Reading an antibody interface with a sulfur carrier protein

The site considered here, on the molybdopterin synthase sulfur carrier subunit from Loigolactobacillus, mixes nonpolar side chains with polar groups and exposed backbone. A binder has to fit this uneven surface while compensating for the water it strips away.

Target sequence: MFTVKLFAVLAEQVAQNEVQLPLKTPITAATVKQAMAKKFPQTTPVLTDCLVAVNQTFVTDESFQPEEVREVALIPPVSGG

Starting antibody Fv: VH: QVQLQESGPGLVKPSETLSLTCTVSGFTSELDAFHWVRQAPGKGLEWLGVIYVIGIYGYNTPFTSRLTISVDTSKNQFSLKLSSVTAADTAVYYCARHDGSGNFHWGQGTLVTVSS VL: EIVLTQSPDFQSVTPKEKVTITCRASQSVTNYLHWYQQKPDQSPKLLIKHATTLVSGIPSRFSGSGSGTDFTLTINSLEAEDAATYYCQQLYGLPFTFGQGTKLEIK

Folding the sequences together gives this model.
């Protein structure tokens, strides 16, 4: 139900720059990652260290209602190297 | 070689807005992150905020109401505005690039003095 | 917010000695911790990225260890040019906080 923008290794792993995820209320950084890992299990190792943005602002512990969310992004860590 | 250069006025009056620009020379990728960090005289490093080339940003909590960080990819610049400054905002301000390899490249820093 | 606490705050050391600086995080940052060196009137310089990876061009006497909450920067044989202030920074979660710094002086 929600558009999630993907970048770098995440976009490569799923061959898409955006995906649709069914997000549970309340929407949090953790529930976004859980939904992503469920739909695309190959992304799970990278997701642990990803940052989550809601409405172009990074979030940590905040929770959201569905009507508050315009866009979501998953930002993988800068190079695992 | 990536180089960063801070520019802006060195003296700002209390209650006004501090405005700085960082010009980046060299390659920029979509996951490059640009940080602002400051250091008051004789004190440690204080992280202010970050903006990614793709426009996603985040600020340190005490600054959320006063700080604006932006990027202009057409000019290879990113900027800082800090409103309502006081003497406590006197510091050396650094810009920094966190690149795709995990390297963190610092500008040389610019001293901003807030004079009452 | 993740607090980084460095130890010691200050250390006066003799050249050729081994120096150990610690950084403790208030919660796990996995390996997303960097170490910086800052000499007076200079910008910080990255020494160690991701807890243990020596940055290209940095002398091999510098090394980093640890993961999770406890991290160590080691200088195996201190040189006079290593007199500086050292900082850790976590890049695991916003805000990307620094430790308070450790100043090394040469005795």
């Amino acid at each position: 139900m929600f558009t999630v923008k993907l970048f770098a290794v995440l976009a490569e792993q799923v061959a898409q720059n955006e995906v649709q995820l069914p997000l549970k209320t309340p929407i949090t950084a953790a529930t976004v990652k859980q939904a992503m890992a469920k739909k695309f299990p190959q992304t799970t190792p990278v997701l642990t260290d990803c940052l989550v943005a809601v409405n172009q602002t990074f979030v940590t512990d905040e929770s959201f209602q569905p009507e508050e969310v315009r866009e979501v992004a998953l930002i993988p860590p800068v190079s695992g190297g | 070689q990536v180089q960063l250069q801070e520019s802006g006025p060195g003296l700002v009056k209390p209650s006004e807005t501090l405005s700085l620009t960082c010009t980046v020379s060299g390659f920029t990728s979509e996951l490059d992150a640009f940080h602002w960090v400051r250091q008051a005289p004789g004190k440690g490093l204080e992280w202010l905020g970050v903006i990614y080339v793709i426009g996603i940003y985040g600020y340190n909590t005490p600054f959320t109401s006063r700080l604006t960080i932006s990027v202009d990819t057409s000019k290879n610049q990113f900027s800082l505005k800090l409103s309502s400054v006081t003497a406590a905002d006197t510091a050396v301000y650094y810009c920094a690039r966190h690149d795709g390899s995990g390297n963190f490249h610092w500008g040389q820093g610019t001293l901003v003095t807030v004079s009452s | 917010e993740i607090v980084l606490t460095q130890s010691p705050d200050f250390q006066s050391v003799t050249p050729k000695e081994k120096v150990t600086i610690t950084c403790r995080a208030s919660q796990s940052v996995t390996n997303y911790l960097h170490w910086y060196q800052q000499k007076p009137d200079q910008s910080p310089k990255l020494l160690i990225k991701h807890a243990t990876t020596l940055v290209s061009g940095i002398p091999s006497r510098f090394s980093g260890s640890g993961s999770g909450t406890d991290f160590t920067l080691t200088i195996n044989s201190l040189e006079a040019e290593d007199a500086a202030t050292y900082y850790c920074q976590q890049l695991y979660g916003l805000p990307f906080t620094f430790g308070q710094g450790t100043k090394l002086e040469i005795k």

The prefixes H: and L: mark the antibody's heavy and light chains, and unprefixed residues belong to the target. Numbering runs sequentially along each chain, not by an antibody scheme. All structures and binding outcomes here are computed, not measured. Each trial is compared with the baseline, the best design so far.

Trial 1. Glutamine in place of H:Ile56, in the CDR-H2 loop, is predicted to be damaging. The isoleucine rests against Ala53, Gln56, Phe58 and Ile75, whereas the variant cannot be placed reliably. A polar amide probably suits this largely nonpolar patch poorly.

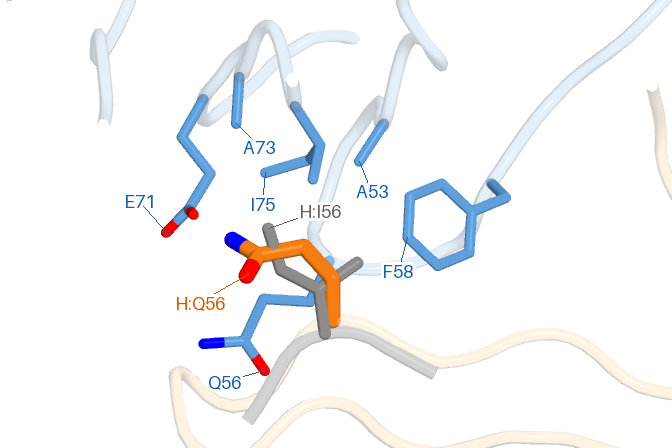
Glutamine in place of H:Ile56 near Ala53, Phe58 and Ile75, with the old side chain gray, the new one orange and target residues blue. Throughout, dashed lines are the polar contacts of just the one model drawn; the description keeps to bonds found in a majority of the models.

Trial 2. With tyrosine in place of H:Val50, in CDR-H2, predicted binding is weaker. Valine only grazes Phe58, and the variant has no dependable pose. There may be too little room for an aromatic ring.

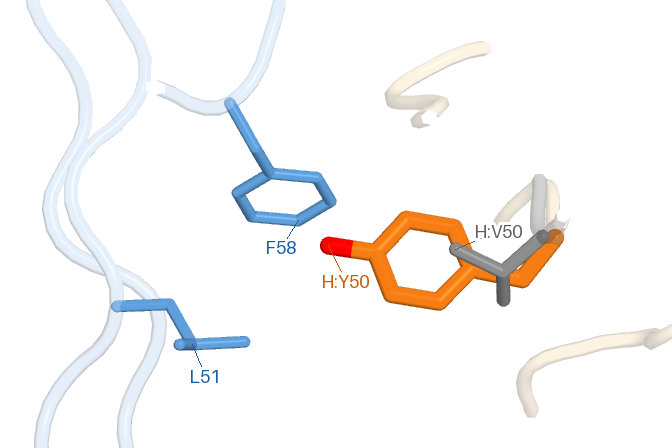
Tyrosine in place of H:Val50, overlaid on the baseline pose near Leu51 and Phe58.

Trial 3. Phenylalanine in place of H:Leu31, in CDR-H1, is disfavored by the calculation. Leucine lies against Ala8, while the ring's contacts are uncertain. Both side chains are hydrophobic, so size or shape is the likelier difficulty.

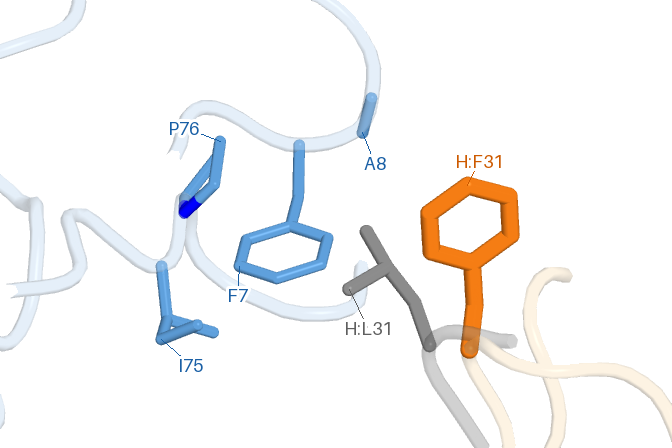
Phenylalanine in place of H:Leu31 near Phe7, Ala8, Ile75 and Pro76.

Trial 4. Leucine in place of H:Ile56 gives a poorer predicted binder. Isoleucine's fit against Ala53, Gln56, Phe58 and Ile75 again gives way to an uncertain pose. Because leucine is its isomer, this suggests that branching matters as well as hydrophobicity.

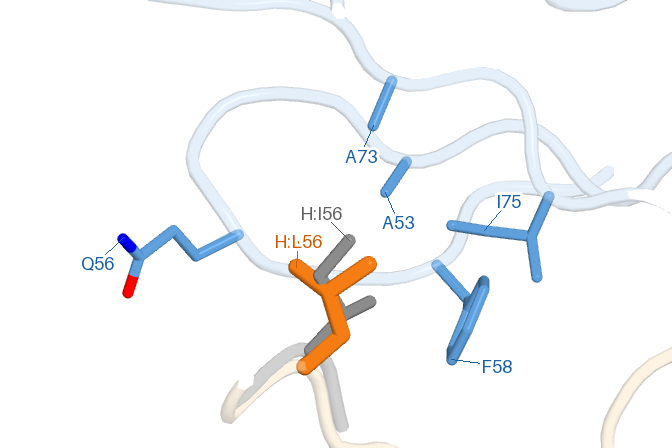
Leucine in place of H:Ile56 near Ala53, Phe58 and Ile75.

Trial 5. Arginine in place of L:Leu94, in CDR-L3, weakens predicted binding. Leucine covers Leu51 and Phe58, and no trustworthy arrangement emerges with arginine. Burying a charge against these nonpolar residues is probably costly.

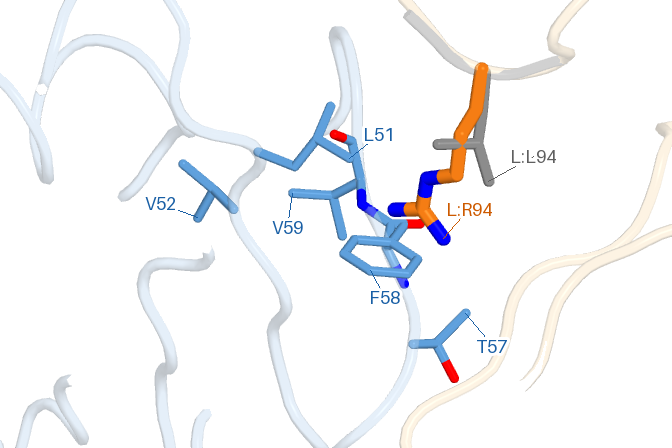
Arginine in place of L:Leu94, overlaid on the baseline pose near Leu51 and Phe58.

Trial 6. Phenylalanine in place of H:Gly102 (CDR-H3), aspartate in place of L:Tyr92 and proline in place of L:Phe96 (both CDR-L3) are predicted to be tolerated together, and the baseline stays. Glycine brushes Val78 and Ser79, whereas the new ring meets Pro77. The light-chain positions give up faint contacts around Thr48, Asp49 and Leu51, and H:His98 leaves Val78. Gains and losses may cancel.

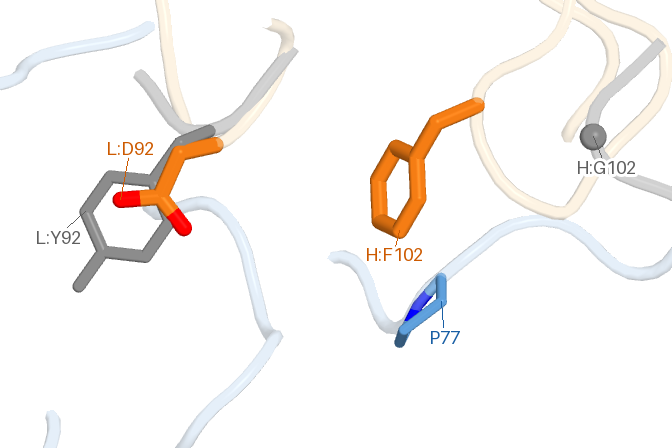
Phenylalanine in place of H:Gly102 and aspartate in place of L:Tyr92, with Pro77 drawn and the old binder overlaid on the new pose.

Trial 7. Alanine in place of H:Tyr52, asparagine in place of H:Tyr57 and aspartate in place of H:Gly102 together make a poorer predicted binder. In the baseline's CDR-H2, H:Tyr52 presses on Phe58 and Ile75, and H:Tyr57 pairs backbone to backbone with Gln56 and Phe58. The variant's pose is unreliable. Lost aromatic packing is a plausible cause, but no mutation is isolated.

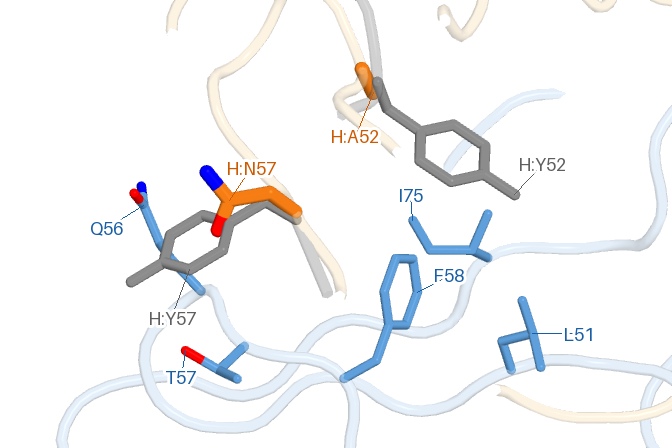
Alanine in place of H:Tyr52 and asparagine in place of H:Tyr57, overlaid on the baseline pose near Gln56, Phe58 and Ile75.

Trial 8. With histidine in place of H:Tyr57, predicted binding is much stronger, and this becomes the baseline. The backbone pairing persists, while histidine adds hydrogen bonds to Thr57 and the backbone of Gln56. Nearby, H:Ile54 gains a backbone hydrogen bond to Gln56. The smaller polar ring may fit this strand edge better than tyrosine does.

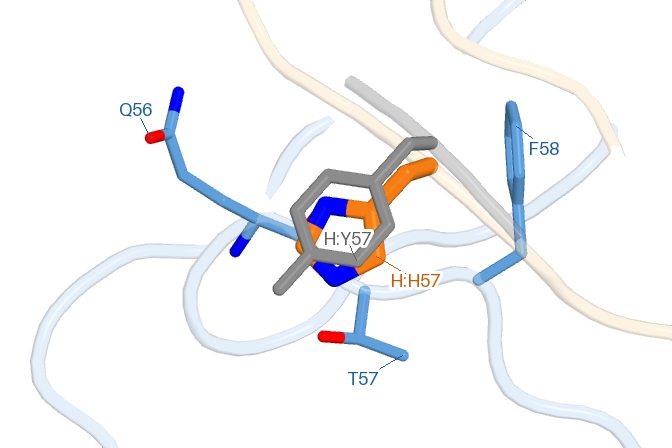
Histidine in place of H:Tyr57 near Gln56, Thr57 and Phe58.

Trial 9. Histidine in place of H:Tyr52 is predicted to be severely damaging. Tyrosine's packing against Phe58 and Ile75 is replaced by no convincing pose. As with the variant carrying alanine here, the result suggests that this patch needs a broad hydrophobic face.

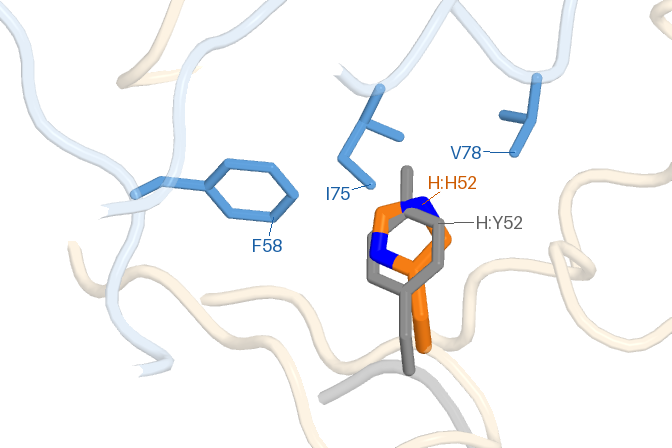
Histidine in place of H:Tyr52 near Phe58, Ile75 and Val78.

Trial 10. Lysine in place of L:Tyr92 is predicted to be advantageous and is carried forward. Tyrosine merely skims Thr48, Asp49 and Leu51, whereas lysine forms a salt bridge with Asp49. The charge pairing apparently outweighs a lost contact between L:His50 and Gly80.

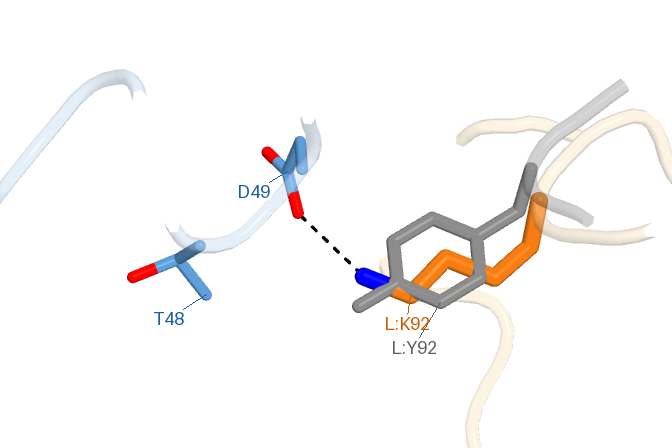
Lysine in place of L:Tyr92 near Thr48 and Asp49.

Trial 11. Tyrosine in place of H:Phe104, in CDR-H3, is disfavored by the calculation. Neither residue consistently reaches the target, and L:His50 gains a hydrogen bond to the Val78 backbone. The contacts do not explain this result.

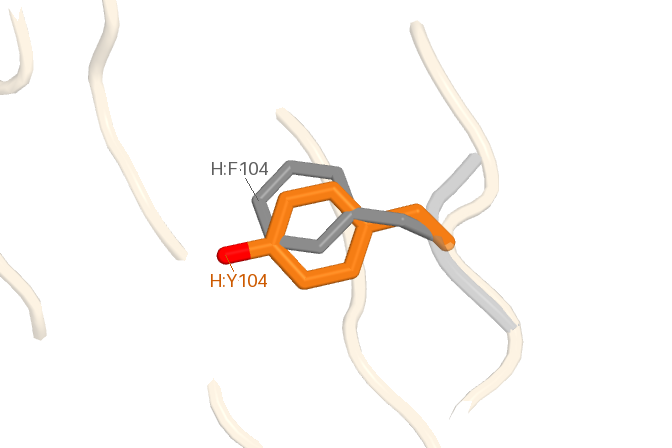
Tyrosine in place of H:Phe104, with no target residue close enough to draw.

Trial 12. Phenylalanine in place of L:Tyr32, in CDR-L1, leaves predicted binding about the same and is not kept. The ring still lies against Asp49 and Pro77 but loses its hydrogen bond to Asp49, which suggests that the hydroxyl contributes little.

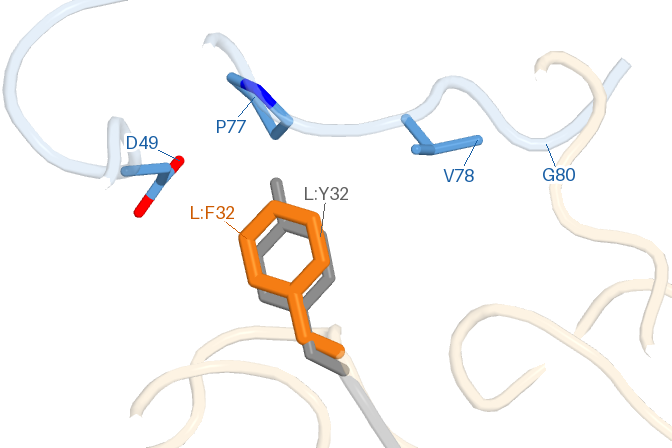
Phenylalanine in place of L:Tyr32 near Asp49 and Pro77.

Trial 13. Glutamate in place of L:Lys92 gives a far poorer predicted binder. The salt bridge disappears, and a negative charge sits beside Asp49, so lost attraction and added repulsion probably combine. Aspartate here was tolerated in trial 6, but it is shorter, came with other mutations and displaced no salt bridge.

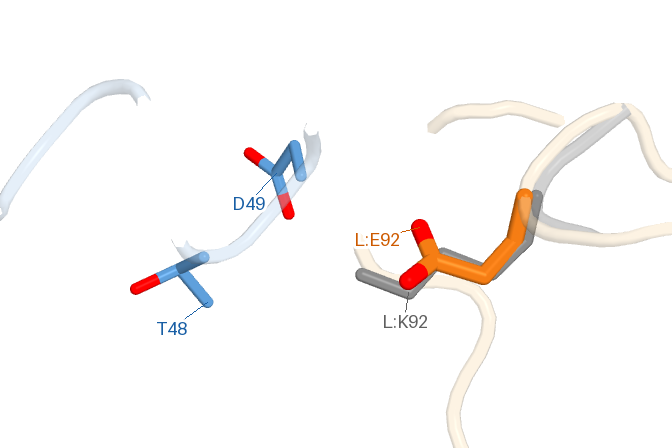
Glutamate in place of L:Lys92 near Thr48 and Asp49.

Trial 14. Histidine in place of L:Tyr32 is predicted to be tolerated, leaving the baseline unchanged. It preserves both the hydrogen bond to Asp49 and the packing against Asp49 and Pro77. L:Lys92 gains a hydrogen bond to the Thr48 backbone, without evident benefit.

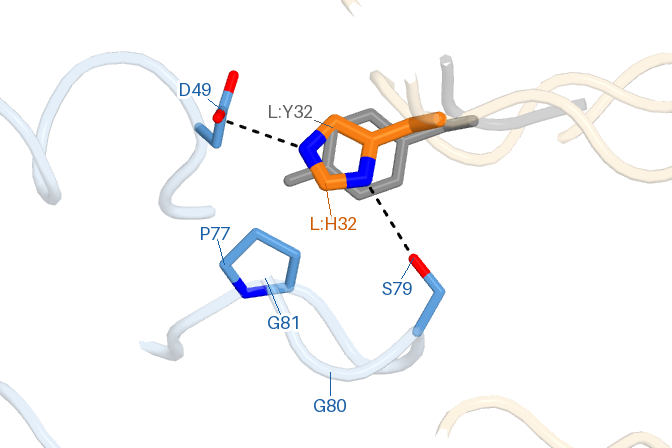
Histidine in place of L:Tyr32 near Asp49, Pro77 and Gly80.

Trial 15. Valine in place of H:Phe34 (CDR-H1), serine in place of L:Thr30 (CDR-L1) and histidine in place of L:Tyr32 are together favored by the calculation, and all enter the baseline. Neither H:Phe34 nor its replacement holds a target contact, serine newly brushes Asp49, and histidine keeps tyrosine's interactions. Elsewhere, H:Leu31 reaches Pro76 and L:Lys92 bonds to the Thr48 backbone. Histidine alone changes little, so the other mutations or the combination probably matter, perhaps by shifting the loops.

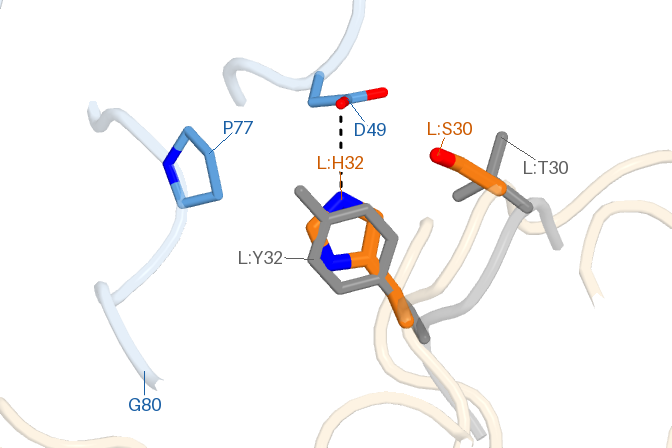
Histidine in place of L:Tyr32 and serine in place of L:Thr30 near Asp49, Pro77 and Gly80.

Trial 16. With serine in place of H:Thr28, aspartate in place of H:Ser29 and lysine in place of H:His57, predicted binding is essentially unchanged, and the baseline stands. The two CDR-H1 positions make no lasting target contact before or after. Lysine retains the backbone pairing with Gln56 and Phe58 but lacks histidine's side-chain hydrogen bonds. Those bonds therefore seem dispensable, and trial 8 may owe much to removing tyrosine.

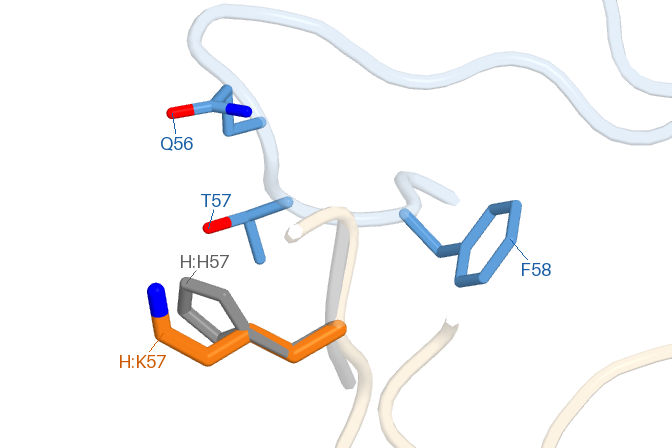
Lysine in place of H:His57 near Gln56, Thr57 and Phe58.

Trial 17. Glutamine in place of H:Glu30 (CDR-H1), glutamate in place of H:Gly100 and threonine in place of H:Ser101 (both CDR-H3) are neutral in the calculation and are not kept. Glutamine maintains the packing against Phe7, and threonine, like serine, only grazes the target's tail. Glycine's light touch becomes a backbone hydrogen bond with Ser79, and L:His50 bonds to the Val78 backbone. Such bonds may simply replace bonds to water.

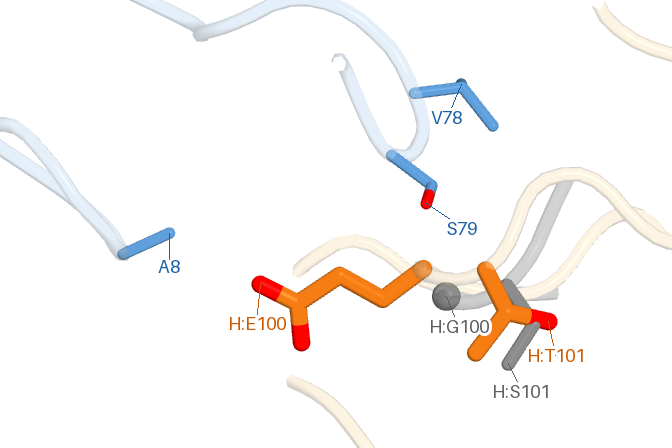
Threonine in place of H:Ser101 and glutamate in place of H:Gly100 near Ala8, Val78 and Ser79.

Trial 18. Proline in place of H:Gly102 is predicted to be tolerated but is not adopted. Where glycine skims Val78 and Ser79, proline settles against Ser79, as does L:His50. H:Leu31 loses Pro76, possibly offsetting the new packing.

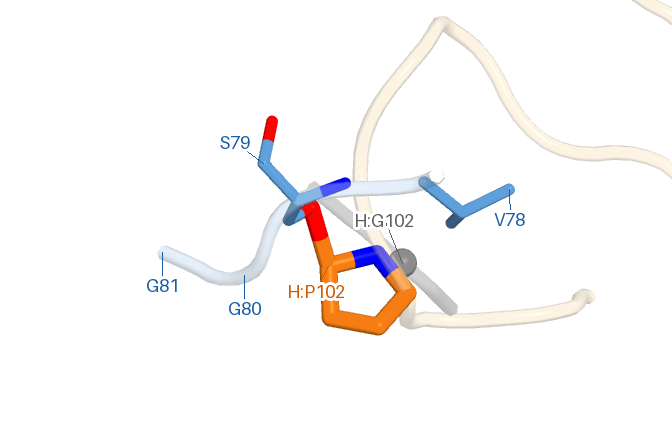
Proline in place of H:Gly102 near Val78, Ser79, Gly80 and Gly81.

The best design overall comes from trial 15 and is a far better predicted binder than the start, with a confidently modelled interface. It carries H:Val34, H:His57, L:Ser30, L:His32 and L:Lys92.

Final design: VH: QVQLQESGPGLVKPSETLSLTCTVSGFTSELDAVHWVRQAPGKGLEWLGVIYVIGIHGYNTPFTSRLTISVDTSKNQFSLKLSSVTAADTAVYYCARHDGSGNFHWGQGTLVTVSS VL: EIVLTQSPDFQSVTPKEKVTITCRASQSVSNHLHWYQQKPDQSPKLLIKHATTLVSGIPSRFSGSGSGTDFTLTINSLEAEDAATYYCQQLKGLPFTFGQGTKLEIK

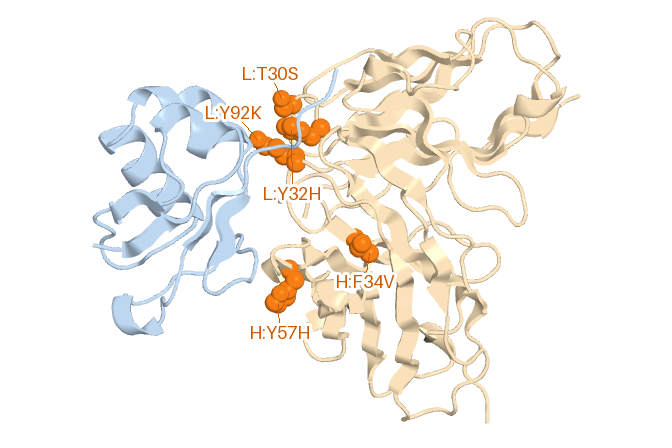
The final complex, with the target pale blue, the binder pale orange and side chains that differ from the start as orange spheres.

The predictions favor closely fitted hydrophobic cover for Leu51, Phe58 and Ile75, supplied by aromatic H:Tyr52, compact H:Val50, beta-branched H:Ile56 and L:Leu94, with H:Leu31 extending it to Phe7 and Pro76. They also favor backbone pairing with Gln56 and Phe58 through H:His57, where lysine is tolerated in combination. Around Asp49, they prefer the positive charge of L:Lys92 beside a ring such as L:His32, for which tyrosine and phenylalanine serve similarly in single trials. Extra contacts with the tail around Ser79 bring no clear predicted gain. The calculations argue against adding bulk at H:Val50 or H:Leu31, shrinking H:Tyr52, reshaping H:Ile56, adding a hydroxyl to H:Phe104, putting polar or charged groups on the hydrophobic patch, and reversing the charge that faces Asp49.